Side-chain replacements in a nanobody against an azoreductase

The target is the FMN-dependent NADH-azoreductase from Agrobacterium: MKVFHVNASPRGTISTSLETAEHFLAQLGTAKPIQIDRLNLFSGELPEFGETAAAAKMALFSGAEMSVPQAKAWADVRSVYERLEAADLLVISTPLWNNGTPYALKQFIDIVTQPGWSFGFNPSTGYAPLLTGRKAVLIQASGVYYENIQSGFGSDFNMPYLMDWLDFIGIELAGRIDFSPTVLNMDVNTTKAETLAKAEALALAVAHNGERAHEVTG

The starting binder is a nanobody, numbered sequentially along its chain: QVQLQESGGGLVQPGGSLRLSCTASESIYKFRSMGWYRQISGKERELVARINIYTSRKDYSDSVKGRFTITRDNTKNTVYLQMNSLKRGDTAVYYCNAKKSRFDDGEDIWGQGTQVTVSS

In silico complex, binder last:
């Protein structure tokens, strides 16, 4: 099983979402042979999607020739997508920041979510997913917010967005793990134990249901 | 073919409680929402309670607010309806409902129905 682990936490080794993801991957690896491709979104490995990459994309769609810098910028963008395309399982570990998606995770999504790569479009029938046959696991840590929290204590627009994005590109969500709350939690050790137990159970479920079929793209 | 398996219906006295369960044959994450509708004899099906799988937002009909609670266990692909302070007017066939993703245009999944009868 090829796993692509995308880490969107800038906190490094003290990250709760990253710790949970590492525990999940460790348990998965004991149940099934895995190869892990790791991308840390805050280590500087993610290419910019700026003026040069945007111009390369425009040149590609218009049939114009790319300059040498444009070709390089586009190749860097494509190489990130190819890591996603090669994977059987996408694992995303992320904090909940400002009720939403950390900017580097949104940058990653914008890089890999390209027409003809991750989705198609037909004028008569609309959008169609191109990454069917793959699965994902989402792991989020939040400081204050938790499910069913009183409305004055924040919102979660990250996990619903990520779930909708996965559906859009055709990646089946195998499960989500929420480590919450991590701030002002007198029972945080219990919360951690419960979260890690959920990660173990999900890893076993993913190992048993790991068979995948790739569809031929048209 | 996704199937929804309902349980927990039955006969109960006014003021009593029941808990309905609905288990999906596939992962709950394949749905955008799950919930419960009911059909009172001679009437159309009406929404009772619904939970959005993505946001955890819960919607209740006005007639059950404060008495019924929808919950879920994602690891069991199951939603529950806790029905407290039951009234004779709650007598109905209760149906589990699930709505698929955006690419399954308009298709709802329904359970077989379970009878709830509130009578002394």
């Amino acid at each position: 099983m090829k796993v692509f682990h995308v880490n969107a936490s800038p906190r490094g080794t003290i990250s709760t979402s990253l710790e949970t993801a590492e525990h999940f991957l460790a348990q998965l690896g004991t149940a099934k042979p895995i190869q892990i491709d790791r991308l840390n979104l805050f280590s500087g490995e993610l290419p910019e999607f700026g003026e040069t990459a945007a111009a390369a994309k425009m040149a590609l769609f218009s049939g114009a020739e790319m300059s040498v810098p444009q070709a390089k910028a586009w190749a860097d963008v494509r190489s990130v997508y190819e890591r996603l395309e090669a994977a059987d399982l996408l694992v995303i570990s992320t904090p909940l920041w400002n009720n939403g998606t950390p900017y580097a995770l949104k940058q990653f999504i914008d890089i890999v979510t390209q027409p003809g790569w991750s989705f198609g479009f037909n004028p008569s029938t609309g959008y169609a997913p191109l990454l069917t046959g793959r699965k994902a696991v989402l792991i989020q840590a939040s400081g204050v917010y938790y499910e069913n929290i009183q409305s004055g204590f924040g919102s979660d627009f990250n996990m619903p967005y990520l779930m909708d994005w996965l559906d859009f590109i055709g990646i089946e969500l195998a499960g989500r793990i929420d480590f919450s709350p991590t701030v002002l939690n007198m029972d945080v050790n219990t919360t951690k134990a419960e979260t890690l137990a959920k990660a173990e159970a999900l890893a076993l479920a993913v190992a048993h249901n790991g068979e995948r079929a790739h569809e031929v793209t048209g | 073919q996704v199937q929804l398996q309902e349980s927990g219906g039955g006969l109960v006295q006014p003021g009593g409680s029941l808990r309905l369960s609905c288990t999906a044959s596939e992962s709950i994450y394949k749905f955008r929402s799950m919930g419960w509708y009911r059909q009172i004899s001679g009437k159309e099906r009406e929404l009772v309670a619904r939970i959005n799988i993505y946001t955890s937002r819960k919607d209740y009909s006005d007639s059950v607010k404060g008495r019924f609670t929808i919950t879920r266990d994602n690891t069991k692909n199951t939603v529950y309806l806790q029905m407290n302070s039951l009234k004779r007017g709650d007598t109905a066939v209760y149906y589990c409902n699930a709505k698929k993703s955006r690419f399954d245009d308009g298709e709802d999944i329904w359970g077989q129905g379970t009878q709830v009868t509130v009578s002394s």

Every structure and every effect on binding described here comes from computation, not from experiment.

1. In the binder, R32 of CDR1 forms a salt bridge with target D164, while D104 of CDR3 has no steady partner on the target. Is R32Y+D104P likely to hurt the interaction? Prediction: yes, badly, so the starting design remains the baseline. The variant cannot be placed reliably on the target. Tyrosine gives up a positive charge and proline restricts the loop's backbone, but this trial cannot tell us whether either would be harmful alone.

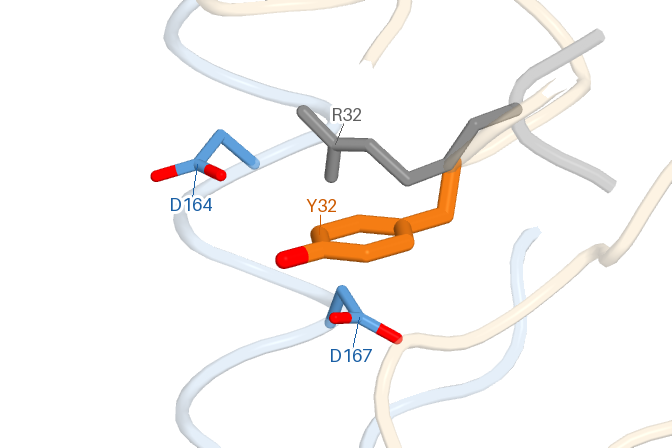
R32Y beside target D164 and D167, with the old side chain gray, the new one orange and target residues blue. The close-ups each come from a single predicted structure, whose polar contacts are dashed; the text goes by what most predictions agree on, which may be fewer bonds.

2. Binder K30 makes a salt bridge with target E172, and Y54, in CDR2, lies against target P160, M163 and D164. Would K30Y+Y54K make binding worse or better? Prediction: far worse, and the baseline stands. No dependable binding arrangement emerges. A flexible, charged lysine may be a poor substitute for a ring resting on proline and methionine, although its effect cannot be separated from that of K30Y.

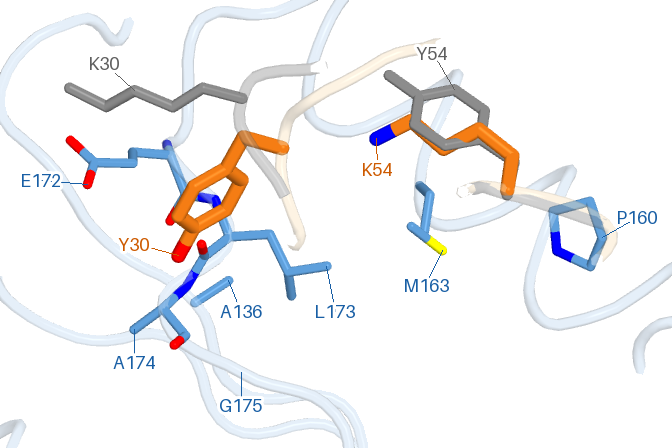
K30Y+Y54K laid onto the earlier pose, with target residues including P160, M163 and E172.

3. Binder I28 makes no lasting target contact, while T55 rests on target P160. Would I28L+T55L compromise the binder's hold? Prediction: yes, severely, so neither replacement is kept. The modelled complex is too uncertain to show why. Leucine branches farther from the backbone than either original residue, so a change in loop shape or fit is one possibility.

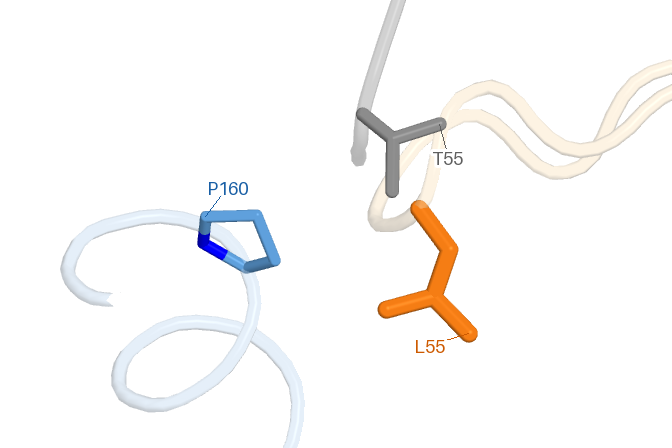
T55L next to target P160.

4. Consider again the bridge from binder R32 to target D164, and the contact of binder T55 with target P160. Tighter or looser binding after R32V+T55L? Prediction: looser, leaving the baseline unchanged. No new contacts can be trusted. T55L has now appeared in two losing pairs, which suggests that leucine fits poorly here, though neither trial isolates it.

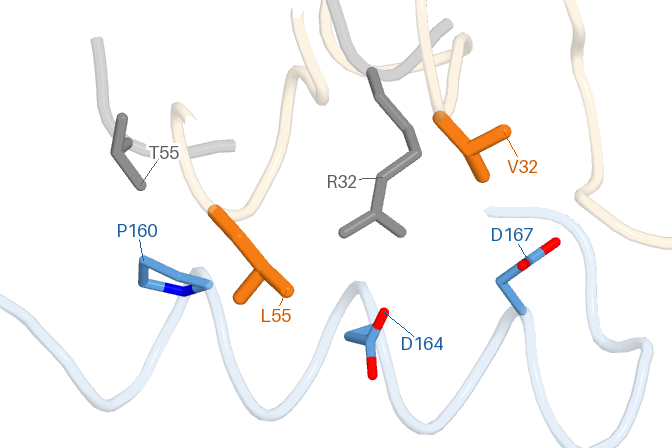
R32V+T55L with target P160, D164 and D167.

5. Binder Y54 covers target P160, M163 and D164, and S101, in CDR3, hydrogen-bonds to target D167. Is Y54N+S101I a favourable change? Prediction: no, strongly unfavourable, and it is dropped. The binder's position is unresolved. Asparagine lacks tyrosine's broad surface, and isoleucine has no hydroxyl to offer an aspartate, so either could account for the loss.

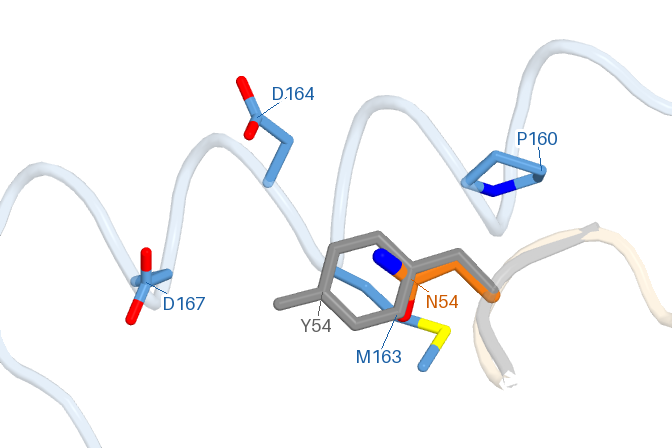
Y54N laid onto the earlier pose, near target P160, M163, D164 and D167.

6. Binder R32 and Y54 both meet target D164, one by charge and the other by close packing. Does R32N+Y54M bind more tightly or more loosely than the baseline? Prediction: much more loosely, so the baseline stays. There is no reliable structure to inspect, but removing the charge and the ring together may leave this target helix with too little to hold.

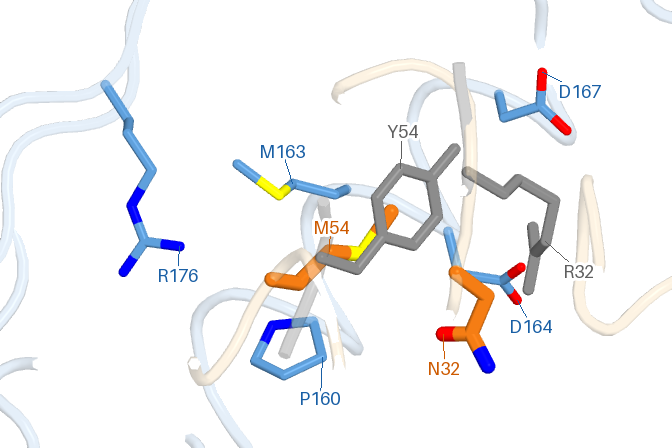
R32N+Y54M among target P160, M163, D164, D167 and R176.

7. Binder K30 pairs with target E172, and binder T55 touches target P160. Is K30L+T55W likely to hurt the interaction? Prediction: no, it should help, and this becomes the baseline. L30 settles against target A174, while W55 spreads over target P160, Y161 and D164 and hydrogen-bonds to D164. The binder also shifts: its Y29 and N74 gain hydrogen bonds to target E147, and its K100 forms a salt bridge with E172. In exchange, Y29 leaves target L173 and G175, and Y54 leaves P160. Tryptophan plausibly suits this helix by combining a wide ring with a hydrogen-bond donor, but the gain belongs to the pair.

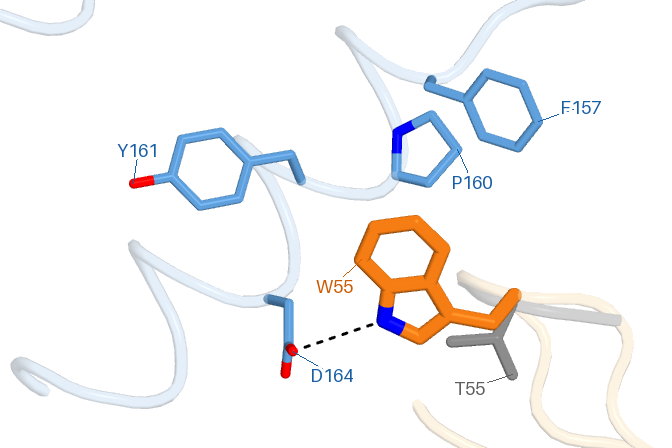
T55W with target F157, P160, Y161 and D164, the old binder laid onto the new pose.

8. Binder W55 now spans target P160, Y161 and D164, whereas binder D104 still has no regular partner. Would W55N+D104P make binding worse or better? Prediction: worse, so W55 and D104 stay. Neither N55 nor P104 keeps a steady contact with the target. Asparagine is probably too small to cover the tryptophan's patch, and proline may add a cost of its own.

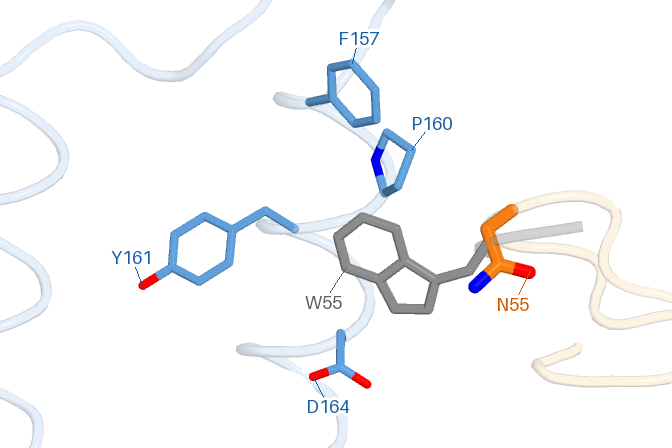
W55N facing target F157, P160, Y161 and D164.

9. In this baseline, neither S56 in CDR2 nor G106 in CDR3 consistently touches the target. Would S56G+G106A compromise the hold? Prediction: unlikely; it should tighten, and both replacements enter the baseline. G56 and A106 make no steady contacts either, yet binder Y54 now reaches target D167, and binder F103 reaches target A128. Altered loop flexibility may help those rings settle, an indirect effect that cannot be assigned to either replacement.

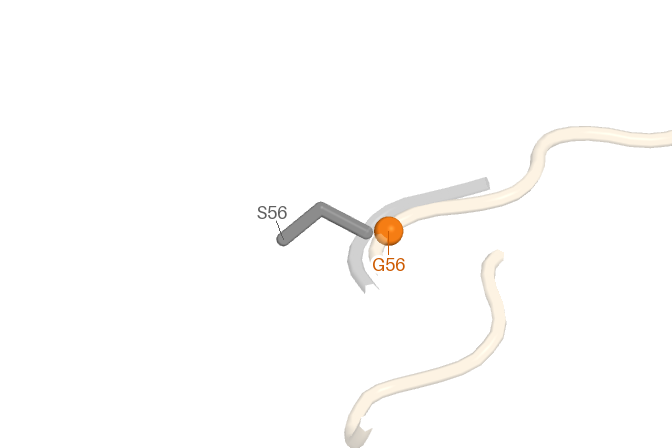
S56G, with no target residue close enough to be drawn.

10. Binder Y54 lies against target M163, D164 and D167. Binder R102 forms salt bridges with both aspartates, adds hydrogen bonds involving the backbone, and leans on target F168. Tighter or looser after Y54T+R102M? Prediction: far looser, and the pair is discarded. The variant finds no convincing placement. Methionine keeps much of arginine's length but cannot pair with acids, and threonine probably falls short of the surface that tyrosine covers.

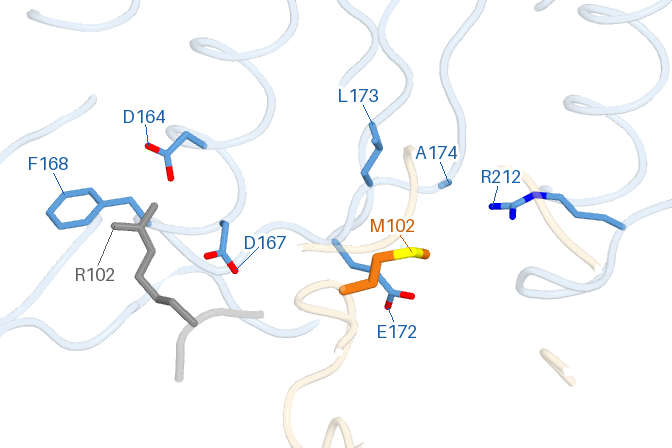
R102M laid onto the earlier pose, with target residues including D164, D167 and F168.

11. Binder L30 sits against target L173 and A174, while binder R102 engages target D164, D167 and F168. Is L30G+R102L favourable for binding? Prediction: no, very unfavourable, so the baseline holds. How this variant would sit is unclear. Glycine removes a nonpolar side chain and leucine removes a charge, so the pair probably weakens separate parts of the interface at once.

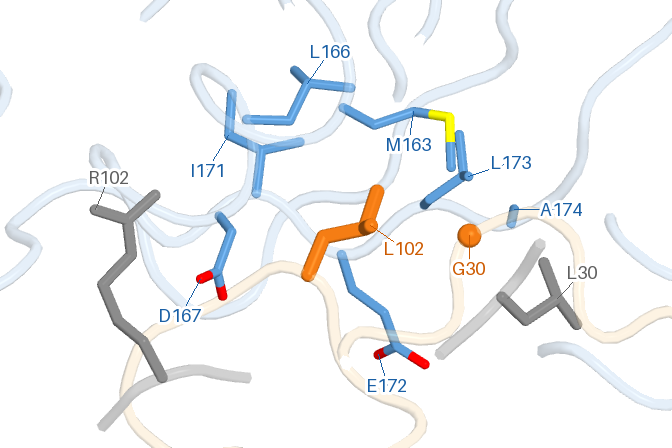
L30G+R102L laid onto the earlier pose, with target residues including D167, L173 and A174.

12. Binder Y29 hydrogen-bonds to target E147 and rests against target M163 and R176; binder Y54 also meets M163, along with D164 and D167. Does Y29L+Y54M bind more tightly or more loosely than the baseline? Prediction: much more loosely, and both tyrosines stay. With no trustworthy complex, we can only infer that hydrophobicity is not enough, and that flat rings or the Y29 hydroxyl matter.

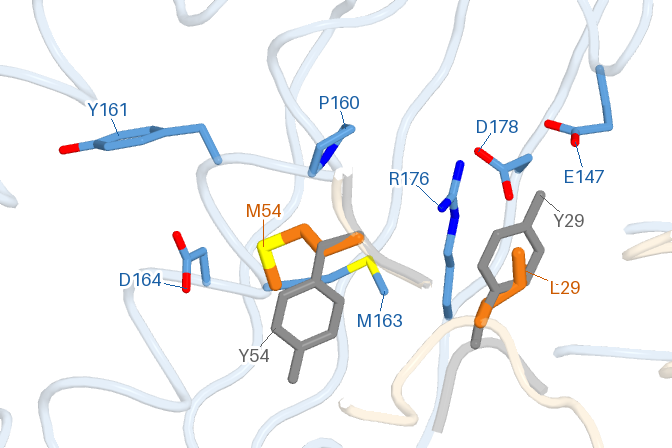
Y29L+Y54M laid onto the earlier pose, with target residues including E147, M163, D164 and R176.

13. Binder L30 touches the target loop at L173 and A174, and binder Y54 touches the helix at M163, D164 and D167. Is L30Y+Y54H likely to hurt the interaction? Prediction: yes, greatly, and neither is carried forward. The new contacts cannot be established. Histidine's smaller, more polar ring may not replace tyrosine, or tyrosine may be too bulky at position 30, where it also appears in trial 2.

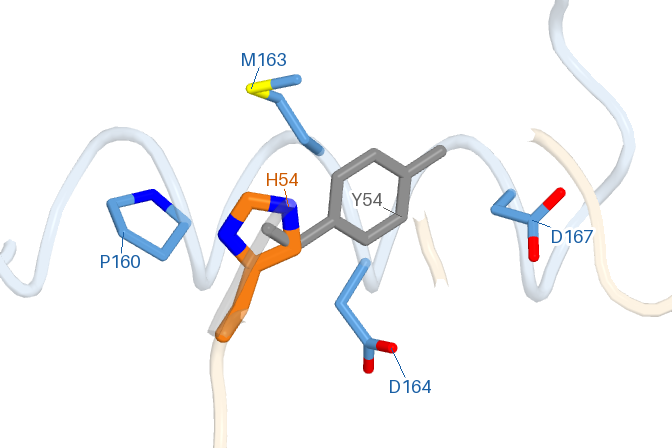
Y54H beside target P160, M163, D164 and D167.

14. Binder F103 nestles against target A128, P129 and F168, and binder L30 against target L173 and A174. Would L30E+F103M make binding worse or better? Prediction: far worse, so the baseline is unchanged. No clear binding geometry results. Glutamate would bring a negative charge to a nonpolar contact near target E172, and methionine may fit proline and phenylalanine less well than a ring does.

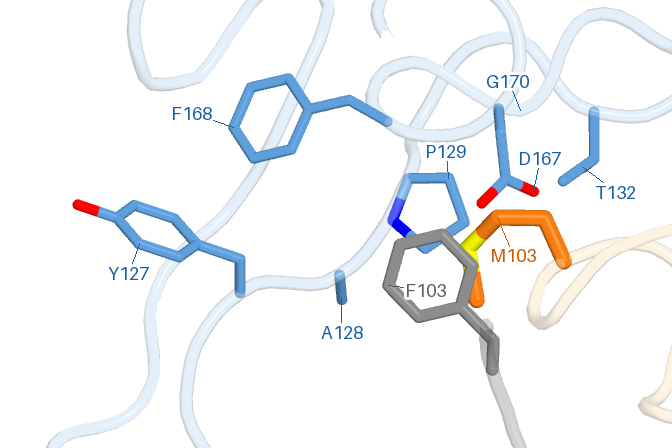
F103M laid onto the earlier pose, with target residues including A128, P129 and F168.

15. Binder I53 has no steady target contact, while W55 covers target P160 and Y161 and hydrogen-bonds to D164. Would I53S+W55T compromise the hold? Prediction: yes, severely, and the pair is set aside. The variant's placement is uncertain. As in trial 8, a small polar residue at position 55 accompanies a loss, although I53 could also be supporting CDR2 from within.

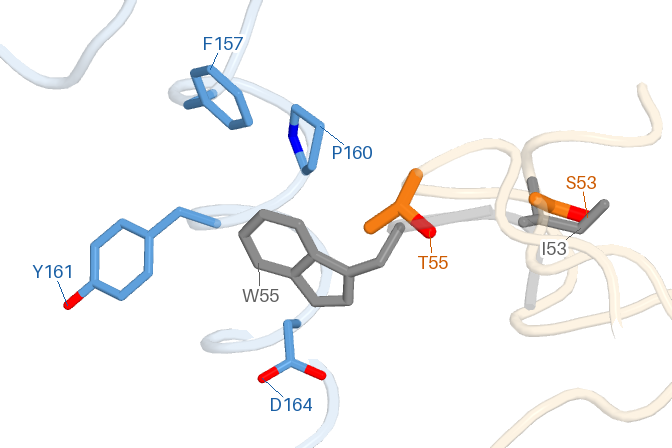
I53S+W55T with target F157, P160, Y161 and D164.

16. Binder R32 now forms salt bridges with target D164 and D167, while binder E26 has no lasting target contact. Tighter or looser after E26D+R32Y? Prediction: tighter, making this the baseline. D26 finds no steady partner, and Y32 only grazes D167. Binder R102 gains close contact with D167, while binder F103 loses target A128. These contacts do not readily explain the gain, though R102 may already satisfy the aspartates. R32Y also belongs to the losing pair in trial 1, so the accompanying replacement or the surrounding design evidently matters.

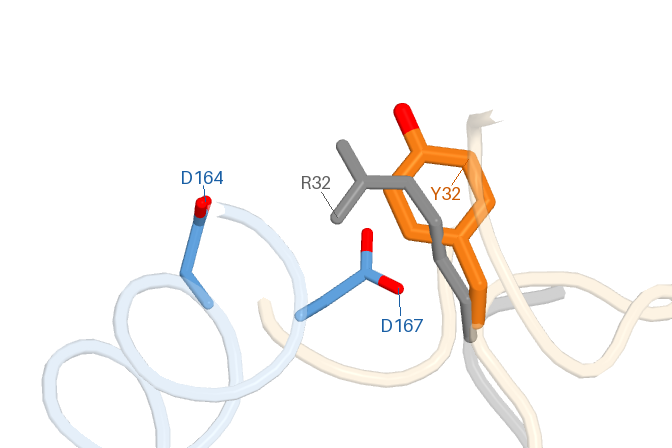
R32Y near target D164 and D167.

17. Binder Y29 engages target E147, M163 and R176, and binder F103 rests on target P129 and F168. Is Y29G+F103I a favourable change? Prediction: no, strongly unfavourable, and the baseline stands. G29 just brushes M163, without the hydrogen bond to E147 or the contact with R176. I103 keeps P129 but loses F168. The missing aromatic side chains probably explain the loss, in unknown proportions.

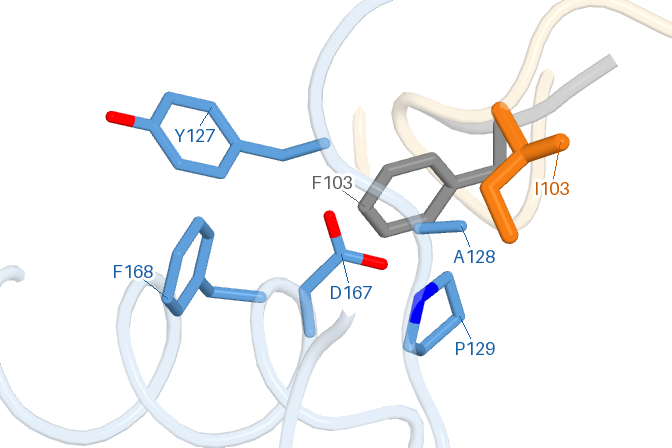
F103I with target Y127, A128, P129, D167 and F168.

The best design overall comes from trial 16, carries E26D+K30L+R32Y+T55W+S56G+G106A, and is predicted to bind far better than the start, with a confidently modelled interface.

Its sequence is: QVQLQESGGGLVQPGGSLRLSCTASDSIYLFYSMGWYRQISGKERELVARINIYWGRKDYSDSVKGRFTITRDNTKNTVYLQMNSLKRGDTAVYYCNAKKSRFDDAEDIWGQGTQVTVSS

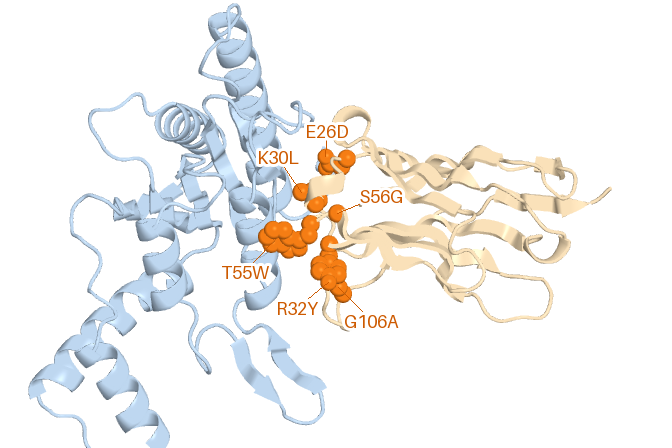
The whole final complex, target pale blue and binder pale orange, with side chains that differ from the start as orange spheres.

What, then, does this target want? Along its helical surface from P160 to F168, the predictions favour large aromatic side chains beside partners for the acids. Binder Y54 covers target M163, D164 and D167, while binder W55 covers target P160 and Y161 and hydrogen-bonds to D164. Binder R102 supplies positive charge to both aspartates, and binder S101 hydrogen-bonds to D167. Around this core, the predictions favour a tyrosine at binder position 29 for target E147, M163 and R176, with framework N74 also bonding to E147. They also favour leucine at binder position 30 for target L173 and A174, and phenylalanine at 103 for target P129 and F168.

Because replacements always come in pairs here, these preferences are inferences. The starting salt bridges from binder K30 and R32 appear dispensable in a suitable setting, and positions without direct contacts can still matter. What the predictions discourage is shrinking or removing the binder's rings at 29, 54, 55 and 103, taking the charge from 102, or putting glycine, glutamate or tyrosine at 30.